# Fitting an antibody to a surface of mixed chemistry

A surface that intersperses hydrophobic side chains with charged ones poses a problem: a binder must cover the former without stripping water from the latter and leaving them unpaired. An antibody Fv faced such a site on an Nmd3 N-terminal domain-containing protein from unclassified Nitrospinota. All structures and binding effects described here, however plausible, were computed rather than measured.

Target sequence: MKKKDIQYIKGDKLKHFVKVNDPYLPKGSRHGVSICKGCHAIYKEKKWFIDEELYKTNIKKKTARIVTCPACLKIEDNFPSGVVTLGGGFLKNHEDEILNLVRNEGERSLRDNPLERIMSINKNKGRINIQTTNEKLAQKIGKAVYKAYSGELEYKWSEDDKFVRVNWNR

Starting Fv: VH: QVQLQQSGPELVRPGASVKMSCKASGYLLFFLYIHWVKQRPGQALEWIGMINFNNGSTTLNQKFRGKATLNVDKSSNTAYMQLSSLTSEDSAVYYCARQELSRLYWGQGTTLTVSS VL: DIQMTQSPASLSASVGETVTITCRASENIGNDLTWYQQKQGKSPQLLVYNANTLAEGVPSRFSGSGSGTQFSLKINSLQPEDFGGYFCQHLYDYPYTFGGGTKLEVK

Predicted starting complex, target first:
Amino acid sequence: MKKKDIQYIKGDKLKHFVKVNDPYLPKGSRHGVSICKGCHAIYKEKKWFIDEELYKTNIKKKTARIVTCPACLKIEDNFPSGVVTLGGGFLKNHEDEILNLVRNEGERSLRDNPLERIMSINKNKGRINIQTTNEKLAQKIGKAVYKAYSGELEYKWSEDDKFVRVNWNR
Amino acid sequence: QVQLQQSGPELVRPGASVKMSCKASGYLLFFLYIHWVKQRPGQALEWIGMINFNNGSTTLNQKFRGKATLNVDKSSNTAYMQLSSLTSEDSAVYYCARQELSRLYWGQGTTLTVSS
Amino acid sequence: DIQMTQSPASLSASVGETVTITCRASENIGNDLTWYQQKQGKSPQLLVYNANTLAEGVPSRFSGSGSGTQFSLKINSLQPEDFGGYFCQHLYDYPYTFGGGTKLEVK
């Protein structure tokens, strides 16, 4: 699979996105604790994680900066970092089981990093399009589908590896 | 768009328990919080609590501790609320709502009638 | 618990008029104030979130304002479909309490 074939991303919007650093990432270190009220993710010591009891404590004591985390911002702005397209005749006959695999991969990735989320799953006659907040999750979904069902898998990364388009057909 | 479909009306006797459901249609996004709200005619709405759909973590209004229990079943995309030791004060419309960022989007409601 | 005091409880107005509904929080909630519309027999519908941001598809005749402890929902040039119930909710701290509601009726 060619990892760097980004030059075939059509449309000015896609080229614009792949040339820019992710504007949703926080710049520099923050001292103390930040919390996202949209998803309750906590930012502390340069890491994002989920801890509901710590979230409740920081909300009650008003001891944290309230922010919107990068994933929630991408969701609000509909600004994905990954796009997975599933297609083919085999997909048509196995849609439900493949979608369950996709959802399970999203859940597993979320446990490891609360910023790695599925933003949308849309069906178009024989195709399924999945948007993700993180490029790694899009890649993980493609690999999981390929490992389970084979077929043809193609990746196209941006020059900075911050955006990926994943195509799978069978 | 995720739509919430709540279970149908319930007519139950005092002292019983009831379990109502809130099913998401379409593909549920992770990190959805499901809120539950009680509405009696002529009274202000009451926030019962919420549950993290991904990990099951629950936050309840202290007023509803011992009364309401929240659960999720990820395989069926469904949140549940059980109300116990029912009295006529529990007769109300109960809503579930999904949280997206700072926004709540509500289901159609479940009417509960507790009658002798 | 943060108490939300909403006024008026009931309001009569004619099509074309401008009305204002208020919510007061018992403590500073920043901008964590949400407005809903609820027609009789229907579920609540989001109008305004974060105090002053219109939800998608809400007509521009609706506007929210305020911060801290005082908040307002203004409806310019009332339309027939605007009559019904309105209420506020804060999302600042648990429990997420609601205002008592306002019934907007045609005169």

Numbering is sequential along each chain. Binder residues are marked VH or VL, and unmarked residues belong to the target. In each round, a script made changes to the template, the best design up to that point.

## Round 1: VH N54->F, VL L91->A, VL Y96->W

For VH N54->F with VL L91->A and VL Y96->W, the predicted verdict was a loss. The Fv adopted a different pose, in which VH position 54 left L110 and VL position 91 lost its backbone hydrogen bond to K37. The tryptophan found no steady partner.

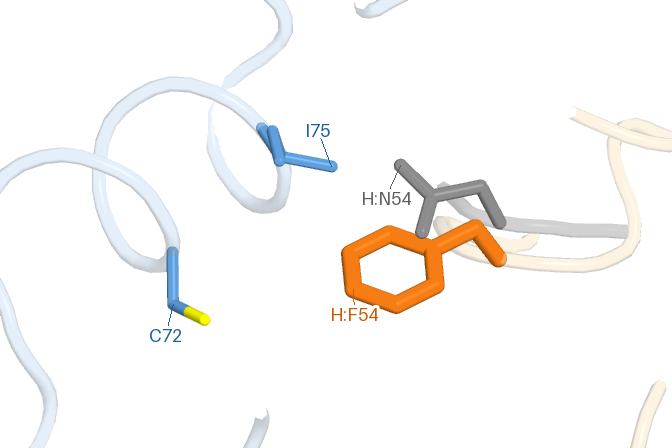
VH N54->F near C72 and I75, with the old binder laid onto the new pose (old side chain gray, new orange, target blue). The close-ups each come from a single predicted structure, whose polar contacts are dashed; some don't hold up in repeat predictions, and the text doesn't count them.

## Round 2: VH S57->D, VL D93->Y

The modelled grip loosened with VH S57->D and VL D93->Y. The CDR-L3 tyrosine still lay against I59 and K60 but could not keep the salt bridge to K60. VH position 57 lost its glancing contact with E52, and VH Y27 left target R103.

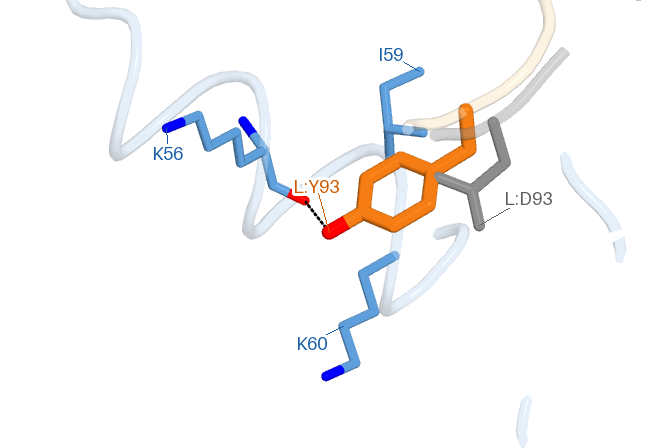
VL D93->Y beside K56, I59 and K60.

## Round 3: VH Y27->L, VH L29->D, VL D93->Q

Carrying VH Y27->L, VH L29->D and VL D93->Q, the binder was predicted to fall far below the template. No reliable pose emerged. In CDR-H1, VH Y27 had covered L99, R103, I121 and K123, and VH L29 had met M119, so hydrophobic cover may have been lost.

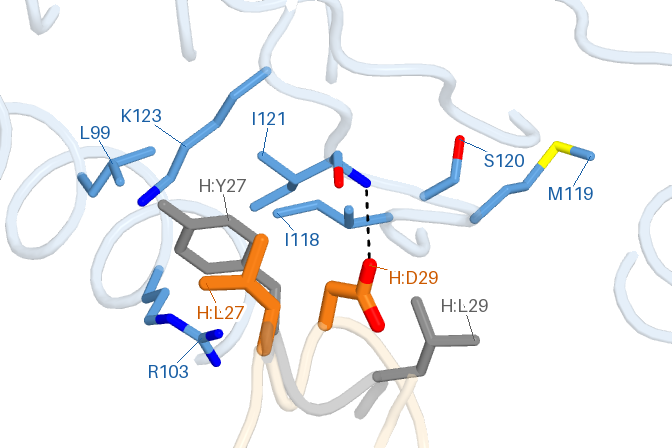
VH Y27->L and VH L29->D near target L99, R103, M119 and I121.

## Round 4: VL D32->Q, VL Y94->Q

The computed verdict on VL D32->Q with VL Y94->Q was a large loss. Neutral glutamine could not replace the CDR-L1 salt bridge to K37, and aromatic packing against K56 gave way to marginal contacts.

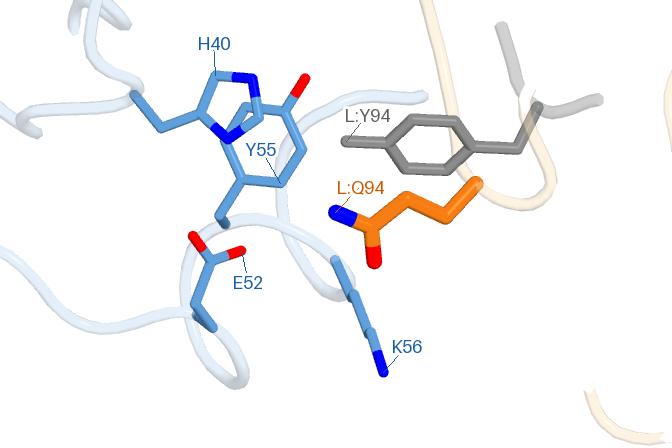
VL Y94->Q with H40, E52, Y55 and K56.

## Round 5: VH L28->N, VL Y96->W

With VH L28->N and VL Y96->W, the predicted hold weakened. Unlike the leucine, the asparagine engaged the target, touching S120 and hydrogen bonding to the I121 backbone, while the tryptophan stayed idle. However, the pose shifted and shed contacts with target R103, L110 and I59, perhaps outweighing the new bond.

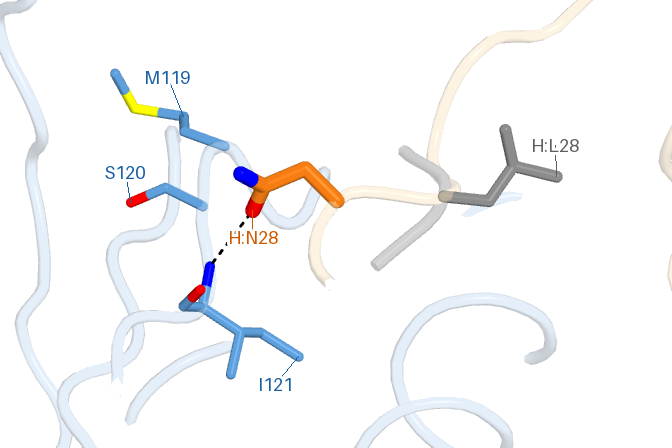
VH L28->N alongside M119, S120 and I121.

## Round 6: VH Y33->L, VH M50->F

The binder bearing VH Y33->L and VH M50->F greatly underperformed the template in predicted binding and could not be placed reliably. Both original residues had rested against H40, so shrinking one and stiffening the other may have spoiled a shared fit.

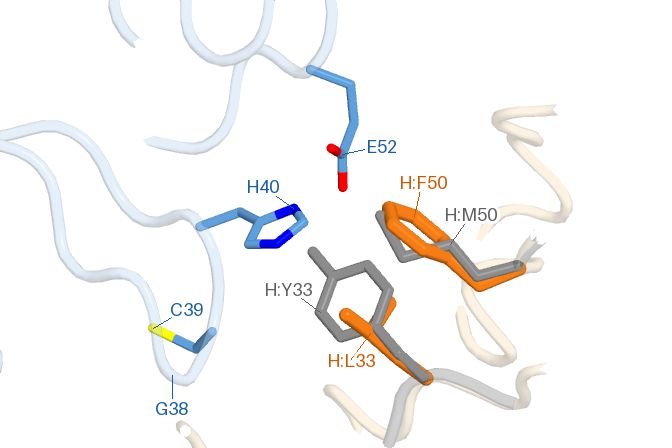
VH Y33->L and VH M50->F, laid onto the earlier pose, near C39, H40 and E52.

## Round 7: VH Y33->F, VL Y92->F, VL D93->Y

For VH Y33->F, VL Y92->F and VL D93->Y, the predicted verdict was a gain, and all three entered the template. VH F33 remained against C39 and H40 without the tyrosine's hydrogen bonds to H40 and E52, suggesting that the ring mattered more than the hydroxyl. VL F92 stayed peripheral, while VL Y93 kept the contact with I59 but not K60. These contacts did not explain the gain.

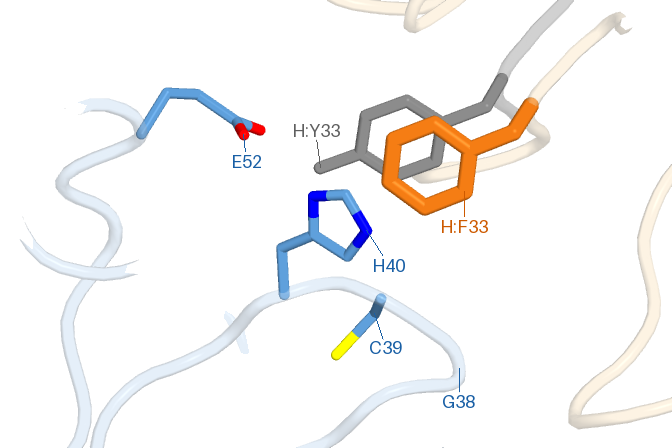
VH Y33->F with G38, C39, H40 and E52.

## Round 8: VH Y27->L, VH T59->P

The modelled grip loosened sharply with VH Y27->L and VH T59->P. Leucine reached I121 and N122 but no longer target R103 or I118, and the CDR-H2 proline lost the threonine's contact with K56. Either change could have been responsible.

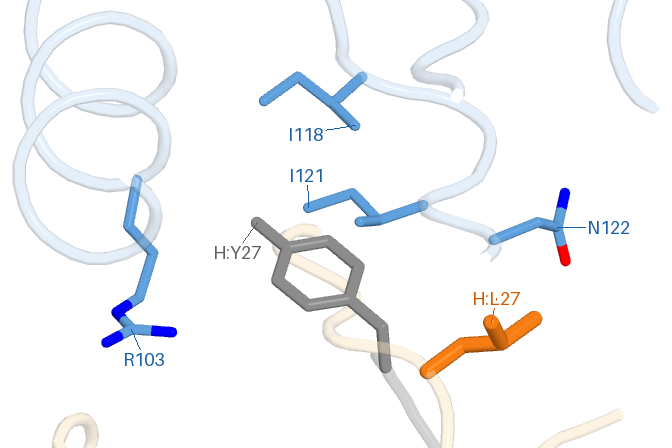
VH Y27->L near target R103, I118, I121 and N122.

## Round 9: VH F31->M, VH S57->D

Carrying VH F31->M and VH S57->D, the binder roughly matched the template in predicted binding and was not adopted. Methionine gave up the ring's contacts with L110 and R117, and aspartate sat near the like-charged E52. A regained contact between VH Y27 and L99 may have compensated.

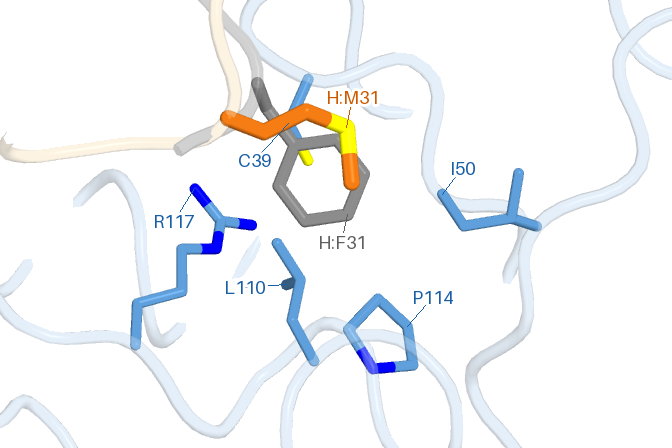
VH F31->M near C39, I50, L110 and R117.

## Round 10: VH F31->L, VH T59->D, VL N28->Y

The computed verdict on VH F31->L, VH T59->D and VL N28->Y was a loss. Leucine retained L110 and R117 and added C39, and the previously idle VL position 28 reached Y24. VH D59 turned packing against K56 into a salt bridge but also approached E52, where repulsion may have offset these additions.

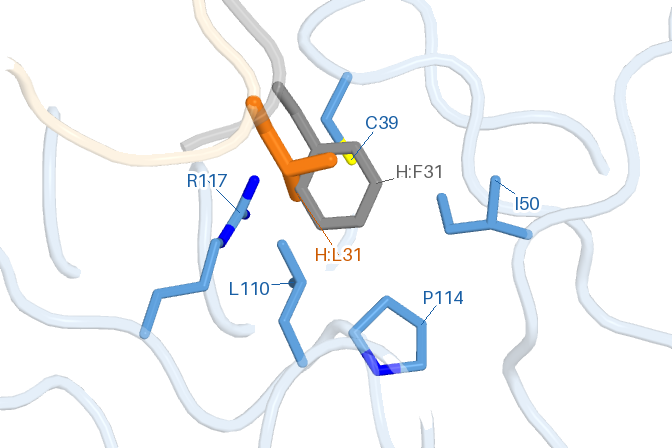
VH F31->L beside C39, L110 and R117.

## Round 11: VH F31->V, VH F33->L

With VH F31->V and VH F33->L, the predicted hold weakened greatly, and no dependable pose remained. The two rings had covered L110, R117, C39 and H40, a surface that smaller aliphatic side chains probably could not span.

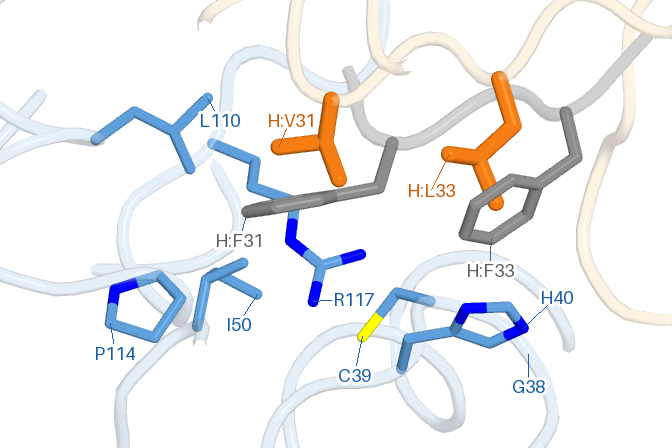
VH F31->V and VH F33->L near C39, H40, L110 and R117.

## Round 12: VH S57->T, VH E100->A

The binder bearing VH S57->T and VH E100->A outperformed the template in predicted binding and replaced it. Threonine, one methyl group larger, settled against E52, which serine had only grazed. VH position 100 in CDR-H3 made no steady target contact before or after, although removing its charge may have helped indirectly.

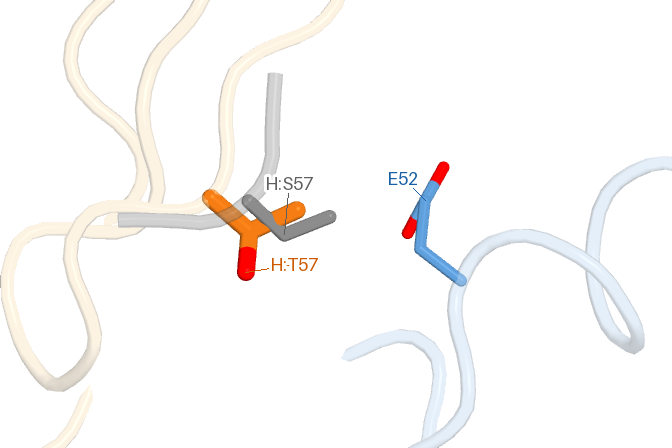
VH S57->T next to E52.

## Round 13: VH S102->K, VL Y49->D

For VH S102->K with VL Y49->D, the predicted verdict was a large loss. Neither new residue engaged the target, and the old framework tyrosine had only brushed E76. Yet salt bridges from VH R103 to E76 and from VL E27 to K60 disappeared, suggesting an indirect disturbance by the added charges.

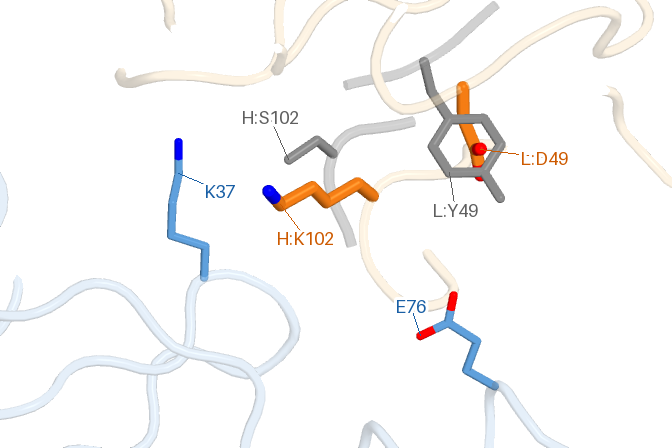
VH S102->K and VL Y49->D with K37 and E76.

## Round 14: VH F33->L, VL Y94->I

The modelled grip slackened severely with VH F33->L and VL Y94->I. Leucine kept H40 but lost C39. Isoleucine met I59, giving up the tyrosine's packing against K56 and hydrogen bond to E52. Other contacts were lost too, and new ones from CDR-H2 apparently did not compensate.

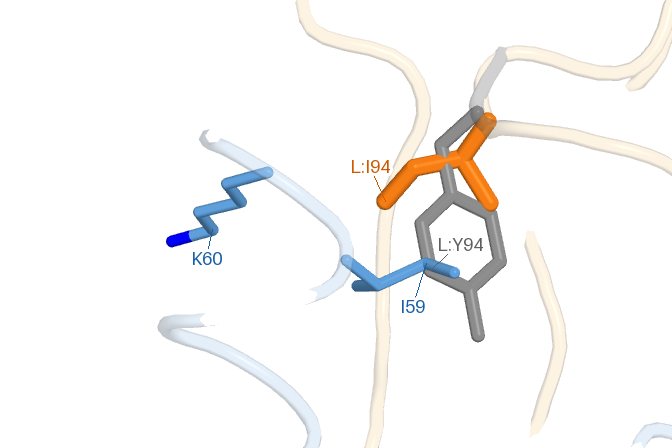
VL Y94->I near I59 and K60, with the old binder laid onto the new pose.

## Round 15: VH F31->Y, VH L101->Q, VL Y93->H

Carrying VH F31->Y, VH L101->Q and VL Y93->H, the binder was predicted to bind less well than the template. VH Y31 traded C39 and I50 for I75, the CDR-H3 glutamine left C72 and E76 for T68, and histidine lost I59. Each replacement was more polar, which may have suited these partly hydrophobic patches poorly.

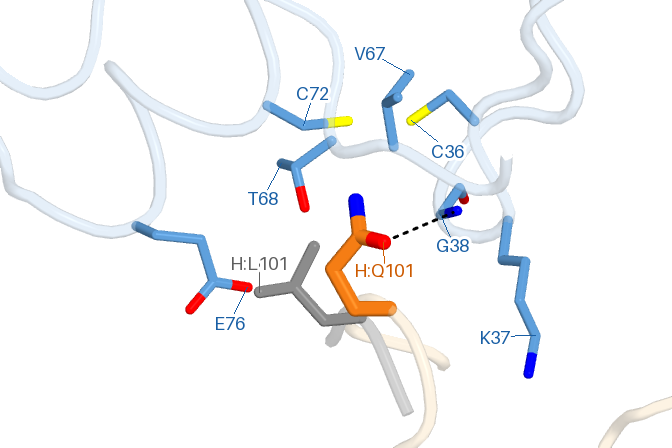
VH L101->Q near T68, C72 and E76.

## Round 16: VH F31->N, VH T57->E, VH R103->S

The computed verdict on VH F31->N, VH T57->E and VH R103->S was a loss. Asparagine abandoned the ring's contacts with C39, I50 and R117, glutamate only skimmed E52, and serine could not preserve the salt bridge to E76.

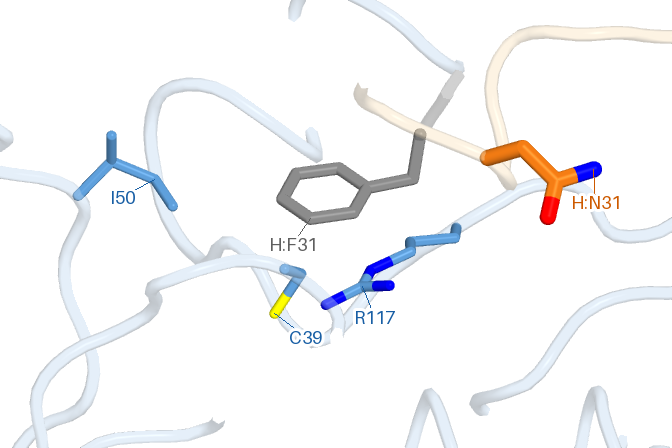
VH F31->N with C39, I50 and R117.

## Round 17: VH F33->R, VL Y93->D

With VH F33->R and VL Y93->D, the predicted grip loosened drastically, leaving no trustworthy pose. One ring had covered C39 and H40, the other I59 and K60. Because the starting design had accommodated VL D93, the charged arginine was the likelier cause, though it was not tested alone.

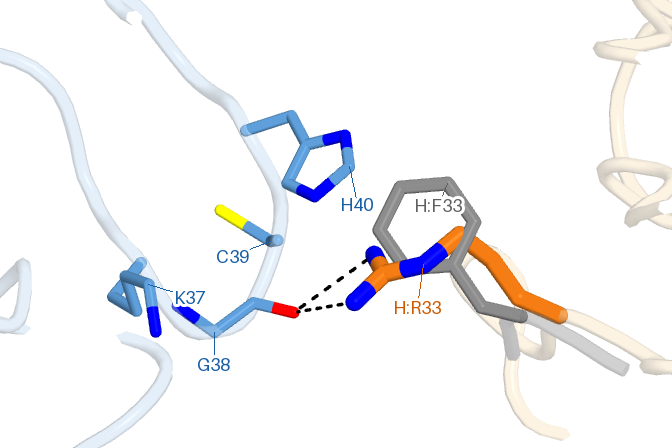
VH F33->R near K37, G38, C39 and H40.

## What the target asked of a binder

The best design came from round 12 and was predicted to bind far better than the start. It carried VH Y33->F, VH S57->T, VH E100->A, VL Y92->F and VL D93->Y.

Final Fv: VH: QVQLQQSGPELVRPGASVKMSCKASGYLLFFLFIHWVKQRPGQALEWIGMINFNNGTTTLNQKFRGKATLNVDKSSNTAYMQLSSLTSEDSAVYYCARQALSRLYWGQGTTLTVSS VL: DIQMTQSPASLSASVGETVTITCRASENIGNDLTWYQQKQGKSPQLLVYNANTLAEGVPSRFSGSGSGTQFSLKINSLQPEDFGGYFCQHLFYYPYTFGGGTKLEVK

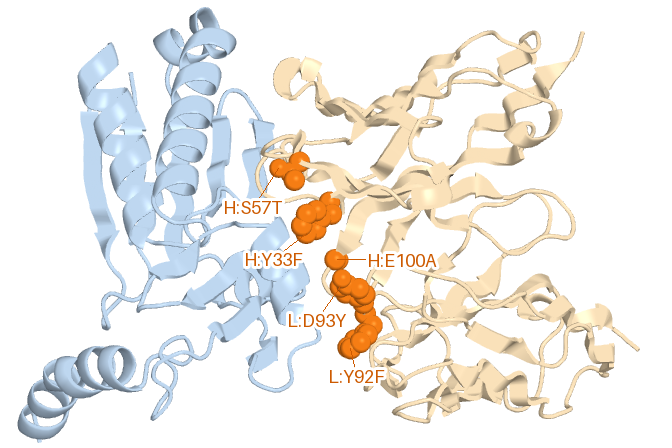
The final complex, with the target pale blue, the binder pale orange and the changed side chains as orange spheres.

Since changes always came in groups, the preferences of single positions remained inferences. The predictions favored an aromatic CDR-H1, with VH Y27 on target R103 and I121, VH F33 on C39 and H40, and the never-varied VH F30 on target R103, G106 and E107. Phenylalanine also suited VH position 31, although a methionine variant held level. In CDR-L3, they favored VL Y93 over I59 and K60, and VL Y94 against K56 and E52. Compact VH T57 fitted beside E52, and hydrophobic VH L101 against C72 and E76.

Around this packing, the favored design paired opposite charges: VL D32 with K37, VL E27 with K60, VH K74 with E107, and VH R103 with E76. The predictions argued against leucine at VH positions 27 and 33, arginine at VH position 33, removing the ring of VL Y94, and adding charges together at VH position 102 and VL position 49. No variant that placed an acid near E52 was predicted to improve binding.